The target is a seed-plant protein containing an (S)-ureidoglycine aminohydrolase cupin domain, and the binder is a 118-residue nanobody.

Target sequence: MASSSSSASTSGSLRITVEKNPPESRLSQLGIKSWPKWGCSPGTYPLKFDAEETCYMVRGKVKAYTKGSSEFVEFGAGDLVIIPKGMSCTWEVSVAVDKYYKFDQSSP

Starting nanobody: EVQLVESGGGVVQPGGSLRLSCAASGFTFSYSNMYWYRQAAGIERELIATITINGNTDYVDSVKGRFTISRDNSENTMYLQMNSLRAEDTGLYYCARQPLTEQRKYYWGQGTLVTVSS

Folding the sequences together gives this model.
């Protein structure tokens, strides 16, 4: 399995995981083509994750700021991003987002 | 009040075509990601097509190449062109809207029935 470096900004015990440019076999194994797509224009979006989200960024450039922090995690096109259950963050979008997304139960 | 009204369903023979419409009101249509779902008897609703606010489309494999989702933001209307219809396409077709910042919350129409039979 090809490992990818994770670029994350940590707030308490919660962190966003970014896998840069995962191989197509991994995307196929996840079944991302059966997931709904979500899109937004450039702007600032407060998001709260009451369940873990896995998403694959087809297009976009995002700085995700954890609530109460000036630190951020950056991700964009080609990235597989996992946002843990309980995360509150603000997405600062500089390039319009187009992503496949799926919500999963996160472990306690 | 968010309202989604589907129309264009009907009875058609295998190989036939139908065009569904979803008329939307009560929200900023151009700022909404929109979806078509369908539900056959005894089965949970399944996603069949997506169109994002950016105009990007996607389809599940079972309808790809046969169905086309589109939107007309000036008329607040989403469409589903269904070609080469098969018996397994029979079901109740729903349009759906997702609020941008509440990705797990969907608004649904009442559905329009498509029956594919000889």
């Amino acid at each position: 399995m090809a490992s990818s470096s994770s670029s994350a900004s940590t707030s308490g015990s919660l962190r966003i995981t970014v896998e840069k440019n995962p191989p197509e076999s991994r995307l196929s194994q996840l079944g991302i083509k059966s997931w709904p797509k979500w899109g937004c224009s450039p702007g600032t979006y407060p998001l709260k994750f009451d369940a873990e989200e896995t998403c694959y960024m087809v297009r976009g450039k995002v700085k995700a700021y954890t609530k109460g922090s000036s630190e951020f995690v950056e991700f964009g096109a080609g990235d597989l991003v996992i946002i843990p259950k309980g995360m509150s963050c603000t997405w600062e979008v500089s390039v319009a987002v187009d992503k496949y997304y799926k919500f999963d139960q996160s472990s306690p | 009040e968010v309202q989604l009204v589907e129309s264009g369903g009907g009875v058609v023979q295998p190989g036939g075509s139908l065009r569904l419409s979803c008329a939307a009101s009560g929200f900023t249509f151009s700022y909404s990601n929109m979806y078509w779902y369908r539900q056959a008897a005894g089965i949970e609703r399944e996603l069949i097509a997506t169109i994002t606010i950016n105009g990007n489309t996607d389809y599940v494999d079972s309808v790809k190449g046969r169905f086309t989702i589109s939107r007309d933001n000036s008329e607040n209307t989403m469409y589903l062109q269904m070609n080469s219809l098969r018996a397994e396409d029979t079901g109740l077709y729903y349009c759906a809207r997702q609020p941008l910042t509440e990705q797990r919350k969907y608004y649904w129409g009442q559905g329009t029935l498509v029956t594919v039979s000889s």

The site consists mostly of target strands, including K37 to C40, Y45 to F49 and V97 to Y101, bordered by loop residues such as P36, D50, A51 and F103. Numbering runs sequentially along each chain and follows no antibody scheme.

Each variant is built on the baseline, the best design so far, and compared with it. All structures and changes in binding come from computation, not experiment.

## Variant 1

Problem: What does Y35R/Y59R, which places arginines in CDR1 and CDR2, do to predicted binding?

Solution: Predicted binding is reduced. Binder R35 keeps the tyrosine's hydrogen bond to the target's K37 backbone and adds contact with target Y101, while position 59 stays out of the interface. These contacts do not explain the loss.

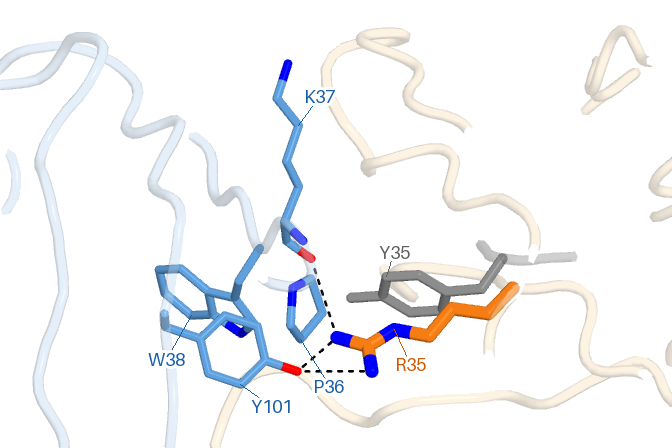
Y35R, with the old side chain gray, the new one orange, and target P36, K37, W38 and Y101 blue. Throughout, dashed lines are the polar contacts of just the one model drawn; the discussion ignores those that don't recur across predictions.

## Variant 2

Problem: How does CDR2 respond to T50A/D58F?

Solution: The predicted loss is large. In the baseline, both binder residues lie against target K37, and D58 hydrogen-bonds to target Y100. The variant cannot be placed reliably, and the two mutations' effects cannot be separated here.

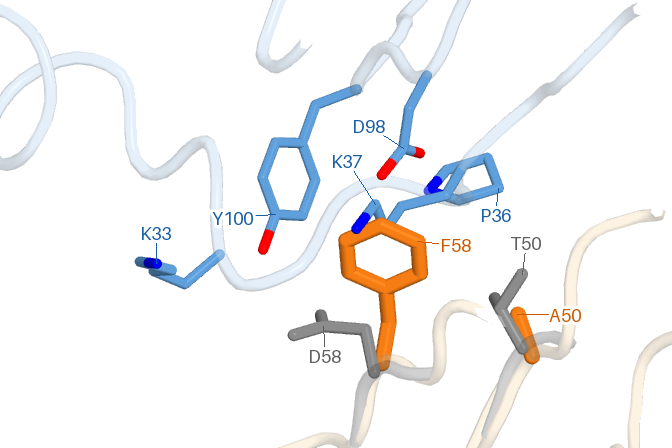
T50A/D58F overlaid on the baseline pose, near target K37, D98 and Y100.

## Variant 3

Problem: What happens when R104S shortens a CDR3 side chain?

Solution: It outperforms in silico and becomes the baseline. The binder trades a salt bridge with target D50 for hydrogen bonds to the target backbone at D50 and A51. Some contacts elsewhere disappear, but binder T101 gains a backbone pairing with target K48, suggesting that serine lets the loop settle better.

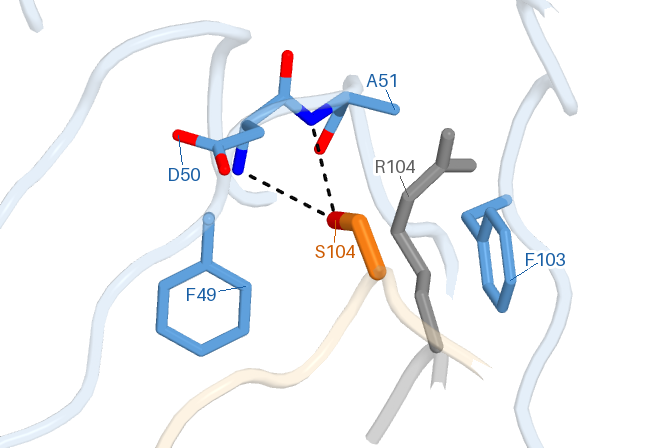
R104S beside target F49, D50, A51 and F103.

## Variant 4

Problem: How does D58F in CDR2 fare alone?

Solution: It is expected to reduce affinity sharply. Phenylalanine still touches target K37 but gives up the aspartate's contacts with target Y100. Binder T52 also loses target K37 and W38, so the ring may displace its neighbours.

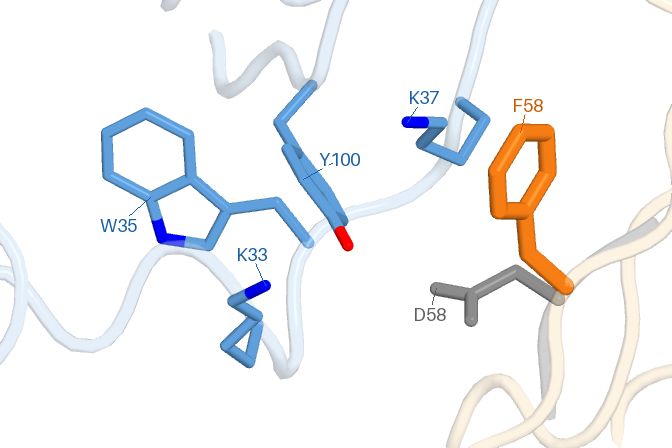
D58F with target K33, W35, K37 and Y100.

## Variant 5

Problem: What about D58Y, whose ring carries a hydroxyl?

Solution: It underperforms in silico, though less severely than D58F. Tyrosine stays against target K37 and Y100 and hydrogen-bonds to the target's K33 backbone. That may partly offset the cost of its bulk, since binder T52 again loses the same contacts.

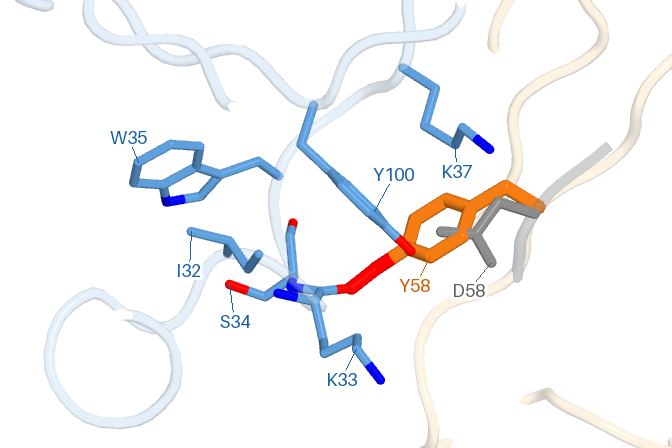
D58Y among target K33, S34, K37 and Y100.

## Variant 6

Problem: What follows when Q98D/L100Q makes CDR3 more polar?

Solution: Predicted binding is greatly reduced, and no dependable complex emerges. In the baseline, binder Q98 hydrogen-bonds to target W38, while L100 rests on target W38 and Y45. This aromatic patch probably suits the new acid or amide poorly.

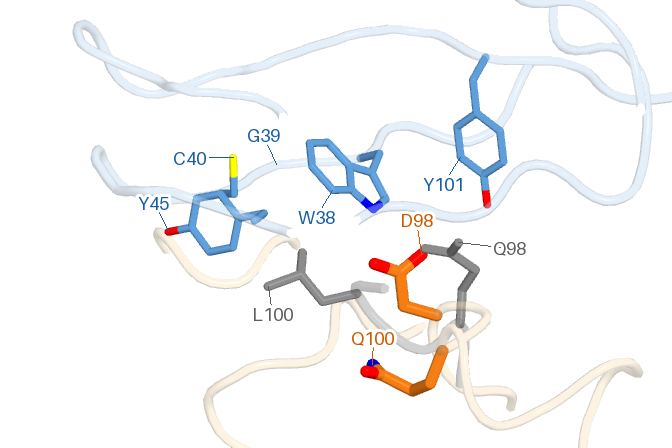
Q98D/L100Q superimposed on the baseline pose, with target W38, Y45 and Y101.

## Variant 7

Problem: What is the effect of T52Y in CDR2?

Solution: It is predicted to weaken binding greatly. The binder's compact threonine fits against target K37, W38 and G39. With tyrosine the docking becomes uncertain, plausibly because the ring lacks room beside that strand.

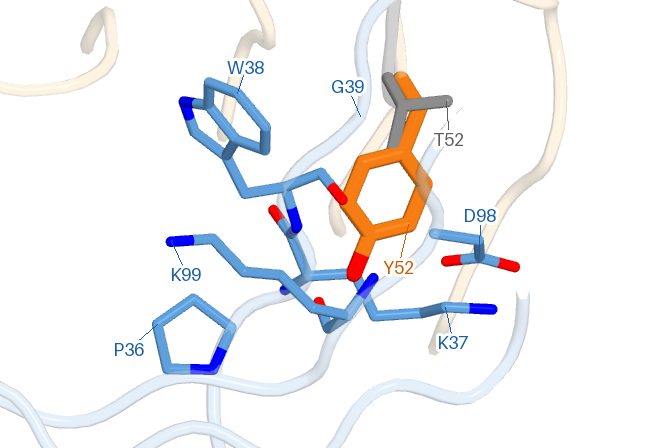
T52Y laid over the baseline pose, near target K37, W38 and G39.

## Variant 8

Problem: How does Q98K, a positive charge in CDR3, compare?

Solution: It gives a predicted gain and joins R104S in the baseline. Glutamine's hydrogen bond to target W38 gives way to packing against target W38 and Y101. Lysine's long chain and charge both suit aromatic rings, which may outweigh the lost bond between binder D58 and target Y100.

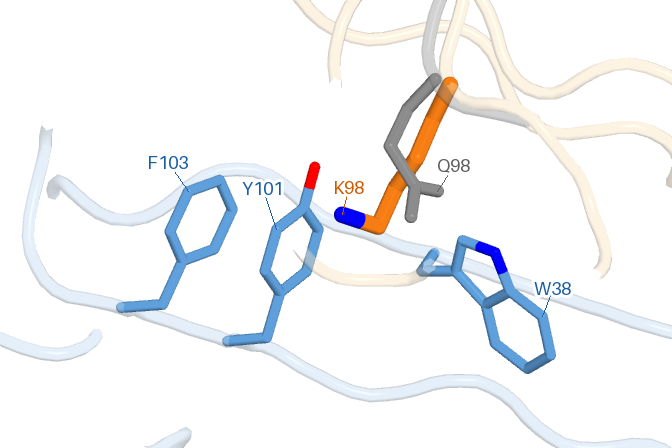
Q98K with target W38, Y101 and F103.

## Variant 9

Problem: What does N33S/N54Y do across CDR1 and CDR2?

Solution: It underperforms badly in silico. Binder N33 touches target W38 and hydrogen-bonds to the target's G39 backbone in the baseline, whereas N54 only grazes the surface. In the variant the nanobody shifts, and neither new residue holds a contact. Losing N33 is a plausible cause, but it is not tested alone.

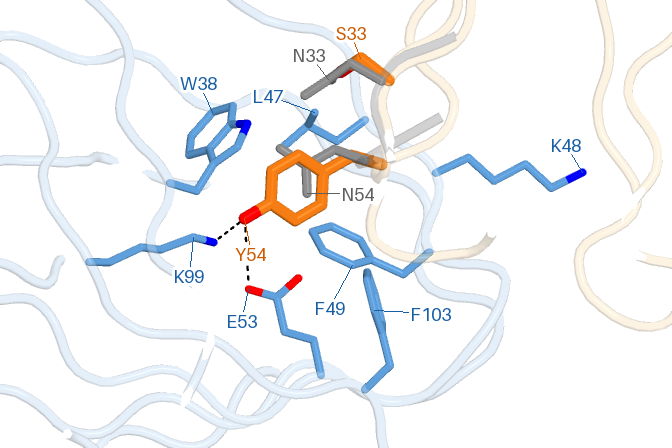
N33S/N54Y with the old binder laid onto the new pose, showing target W38, L47, F49 and F103.

## Variant 10

Problem: How does CDR3 take the hydrophobic pair L100F/S104V?

Solution: A large predicted loss follows. Binder F100 retains target W38 and Y45 and adds C40, but V104 has no hydroxyl to bond with the target backbone at D50 and A51. Binder Y106 also loses packing against target Y101. The missing hydroxyl, the larger ring or both could be responsible.

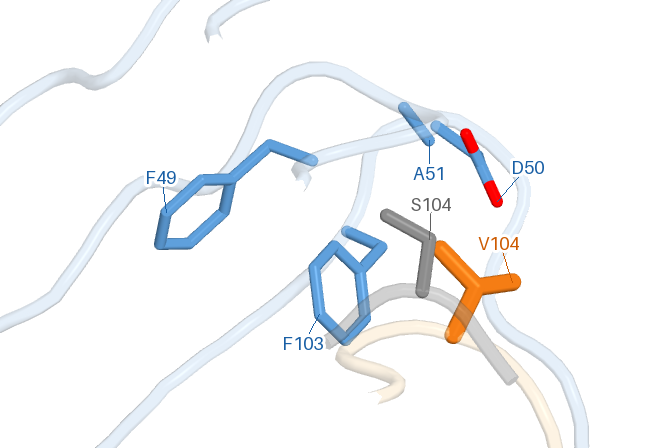
S104V next to target F49, D50, A51 and F103.

## Variant 11

Problem: What results from T52D/Q103G in CDR2 and CDR3?

Solution: The pair is expected to reduce affinity substantially, and its placement is unresolved. Aspartate puts a charge where binder T52 meets target K37 and W38. Glycine removes a side chain lying against target W38, L47 and F49, and may loosen the backbone pairing with target K48.

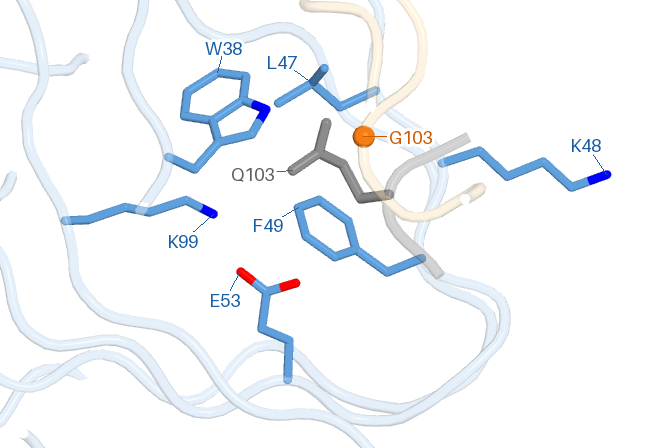
Q103G overlaid on the baseline pose, beside target W38, L47, K48 and F49.

## Variant 12

Problem: What happens when Y31D puts an acid in CDR1?

Solution: Predicted binding is essentially unchanged, and the baseline stays. Neither side chain makes lasting contact with the target, which probably explains the tolerance.

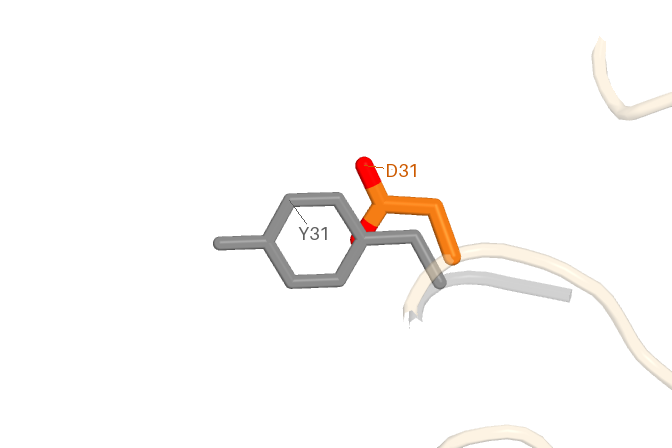
Y31D, with no target residue near enough to draw.

## Variant 13

Problem: How does N33F/Q103G fare, adding bulk to CDR1 and trimming CDR3?

Solution: It underperforms by a wide margin in silico, with no trustworthy binding geometry. Phenylalanine cannot make a side-chain hydrogen bond to target G39, and glycine again strips away the packing of binder Q103. Since Q103G appears only in pairs, its own cost is unknown.

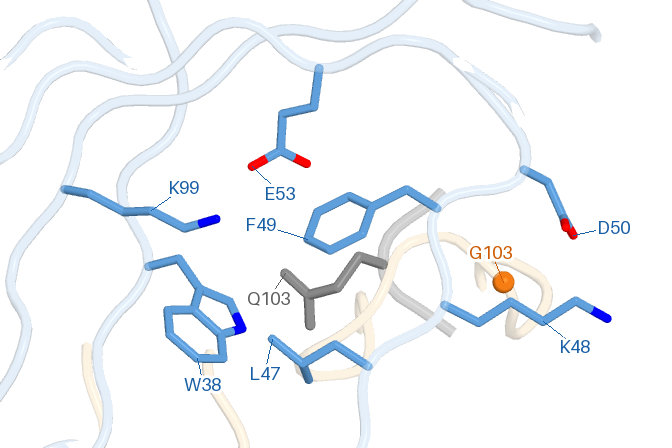
Q103G superimposed on the baseline pose, with target W38, L47, F49 and D50.

## Variant 14

Problem: What do the aliphatic side chains of Y35L/S104I do in CDR1 and CDR3?

Solution: They are predicted to weaken binding severely, and the complex cannot be modelled with confidence. Both mutations remove hydroxyls. In the baseline, binder Y35 bonds to target Y101 and the K37 backbone, and binder S104 to the target's D50 and A51 backbone. Either loss could matter.

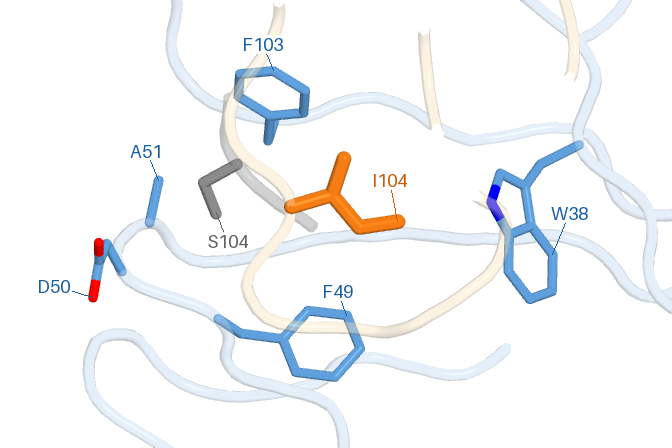
S104I laid over the baseline pose, near target D50, A51 and F103.

## Variant 15

Problem: How does I53T, smaller and more polar, compare in CDR2?

Solution: It performs about equally in silico and is not carried forward. Packing against target G39 and C40 is exchanged for a hydrogen bond to the G39 backbone, apparently an even trade.

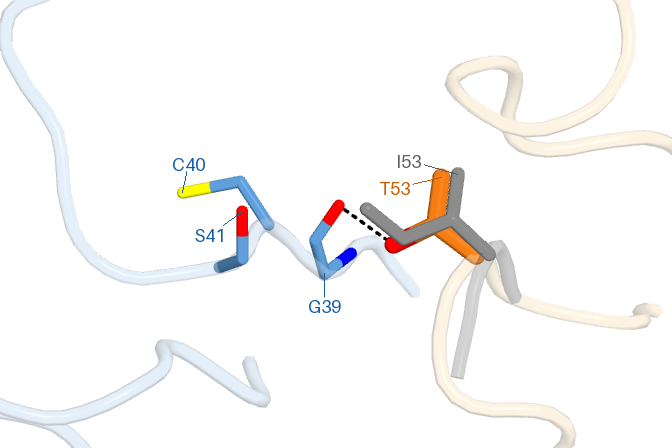
I53T beside target G39, C40 and S41.

## Variant 16

Problem: What follows when T101Y adds a ring to CDR3?

Solution: Predicted binding is sharply reduced. Binder T101 pairs backbone to backbone with target K48, and tyrosine may obstruct that close approach. The variant's position is too uncertain to confirm this.

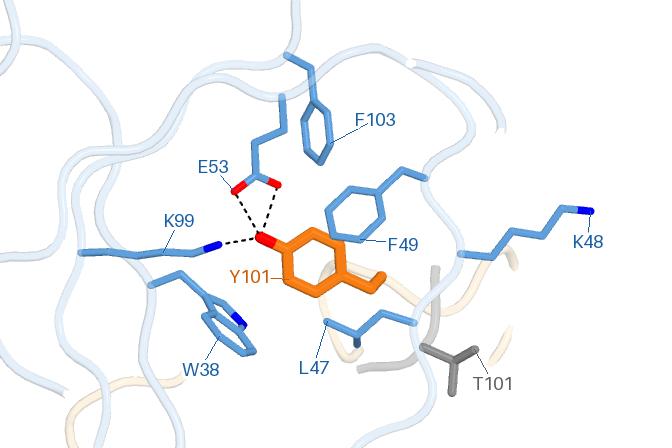
T101Y overlaid on the baseline pose, with target W38, L47, K48 and F49.

## Variant 17

Problem: How does S104R, restoring the starting residue, fare now that the binder carries K98?

Solution: It brings a large predicted loss. Arginine still touches target D50, A51 and F103, but lacks serine's hydrogen bonds and does not recover its salt bridge. The pairing of binder T101 with target K48 also disappears, supporting the idea that serine helps seat the loop.

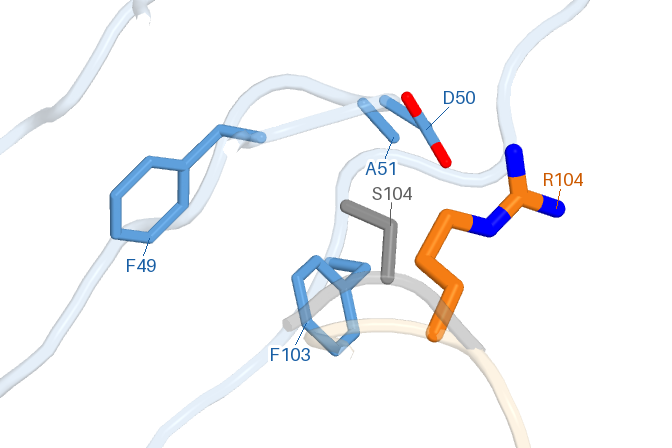
S104R with target F49, D50, A51 and F103.

## Variant 18

Problem: What does Y106R do near the end of CDR3?

Solution: It is expected to reduce affinity. Arginine keeps contact with target F103 but loses both the hydrogen bond and the packing with target Y101. Tyrosine seems better matched to this aromatic pair.

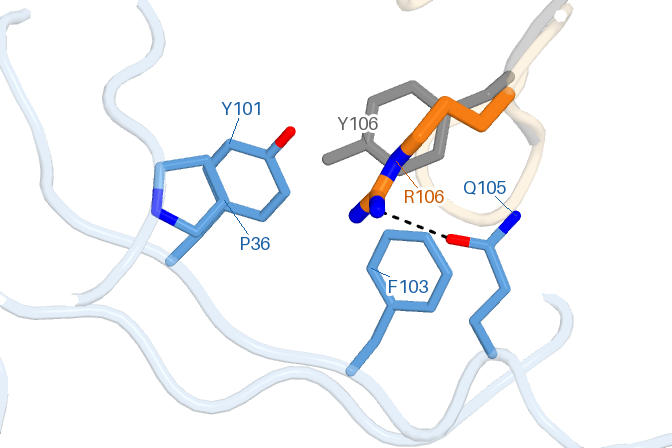
Y106R near target P36, Y101, F103 and Q105.

## Variant 19

Problem: What results from N54F/L100M in CDR2 and CDR3?

Solution: The pair is predicted to strengthen binding and enters the baseline. Where binder N54 only brushes the surface, F54 lies against target G39, C40, S41 and A96. The binder's flexible M100 keeps target W38 and Y45 and reaches target L47. Broader packing is the likely reason, though neither mutation can be credited alone.

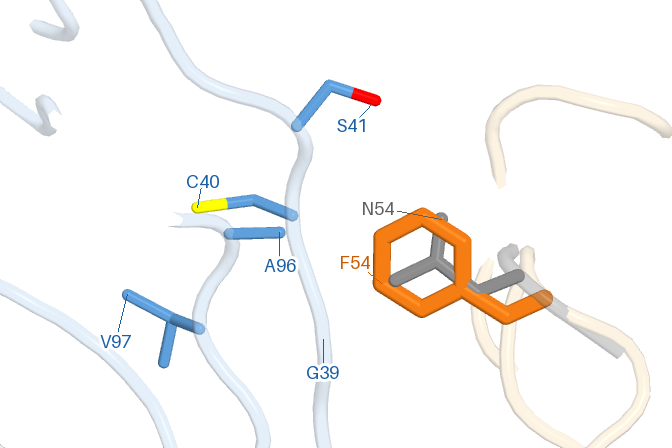
N54F among target G39, C40, S41, A96 and V97.

## What the predictions favor

The best design carries N54F/Q98K/L100M/R104S and far outperforms the starting nanobody in silico.

Final sequence: EVQLVESGGGVVQPGGSLRLSCAASGFTFSYSNMYWYRQAAGIERELIATITIFGNTDYVDSVKGRFTISRDNSENTMYLQMNSLRAEDTGLYYCARKPMTEQSKYYWGQGTLVTVSS

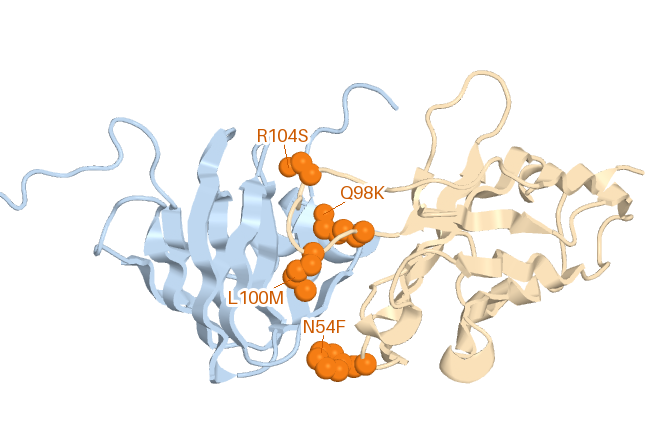
The final complex, with the target pale blue, the binder pale orange and side chains that differ from the start as orange spheres.

The predictions favor a CDR3 that surrounds target W38 with long, flexible side chains: lysine at binder position 98, methionine at 100 and glutamine at 103. Binder T101 and Q103 pair with the backbone of target K48. Position 104 does best with a small hydrogen-bonding serine facing target D50 and A51, and position 106 with tyrosine against target Y101 and F103.

Along the target strand from K37 to C40, the models favor keeping binder N33 and Y35 for their hydrogen bonds, along with compact T50, T52 and D58. Phenylalanine at binder position 54, tested only with M100, extends the packing. Binder positions 31 and 53 tolerate the substitutions tried.

The clearest things to avoid in the binder are aromatic rings at 52, 58 and 101 and arginine at 104 or 106. Paired mutations also argue, less directly, against removing the hydrogen-bonding groups at 33, 35 and 104, and against an acid at 98, a polar residue at 100 or glycine at 103.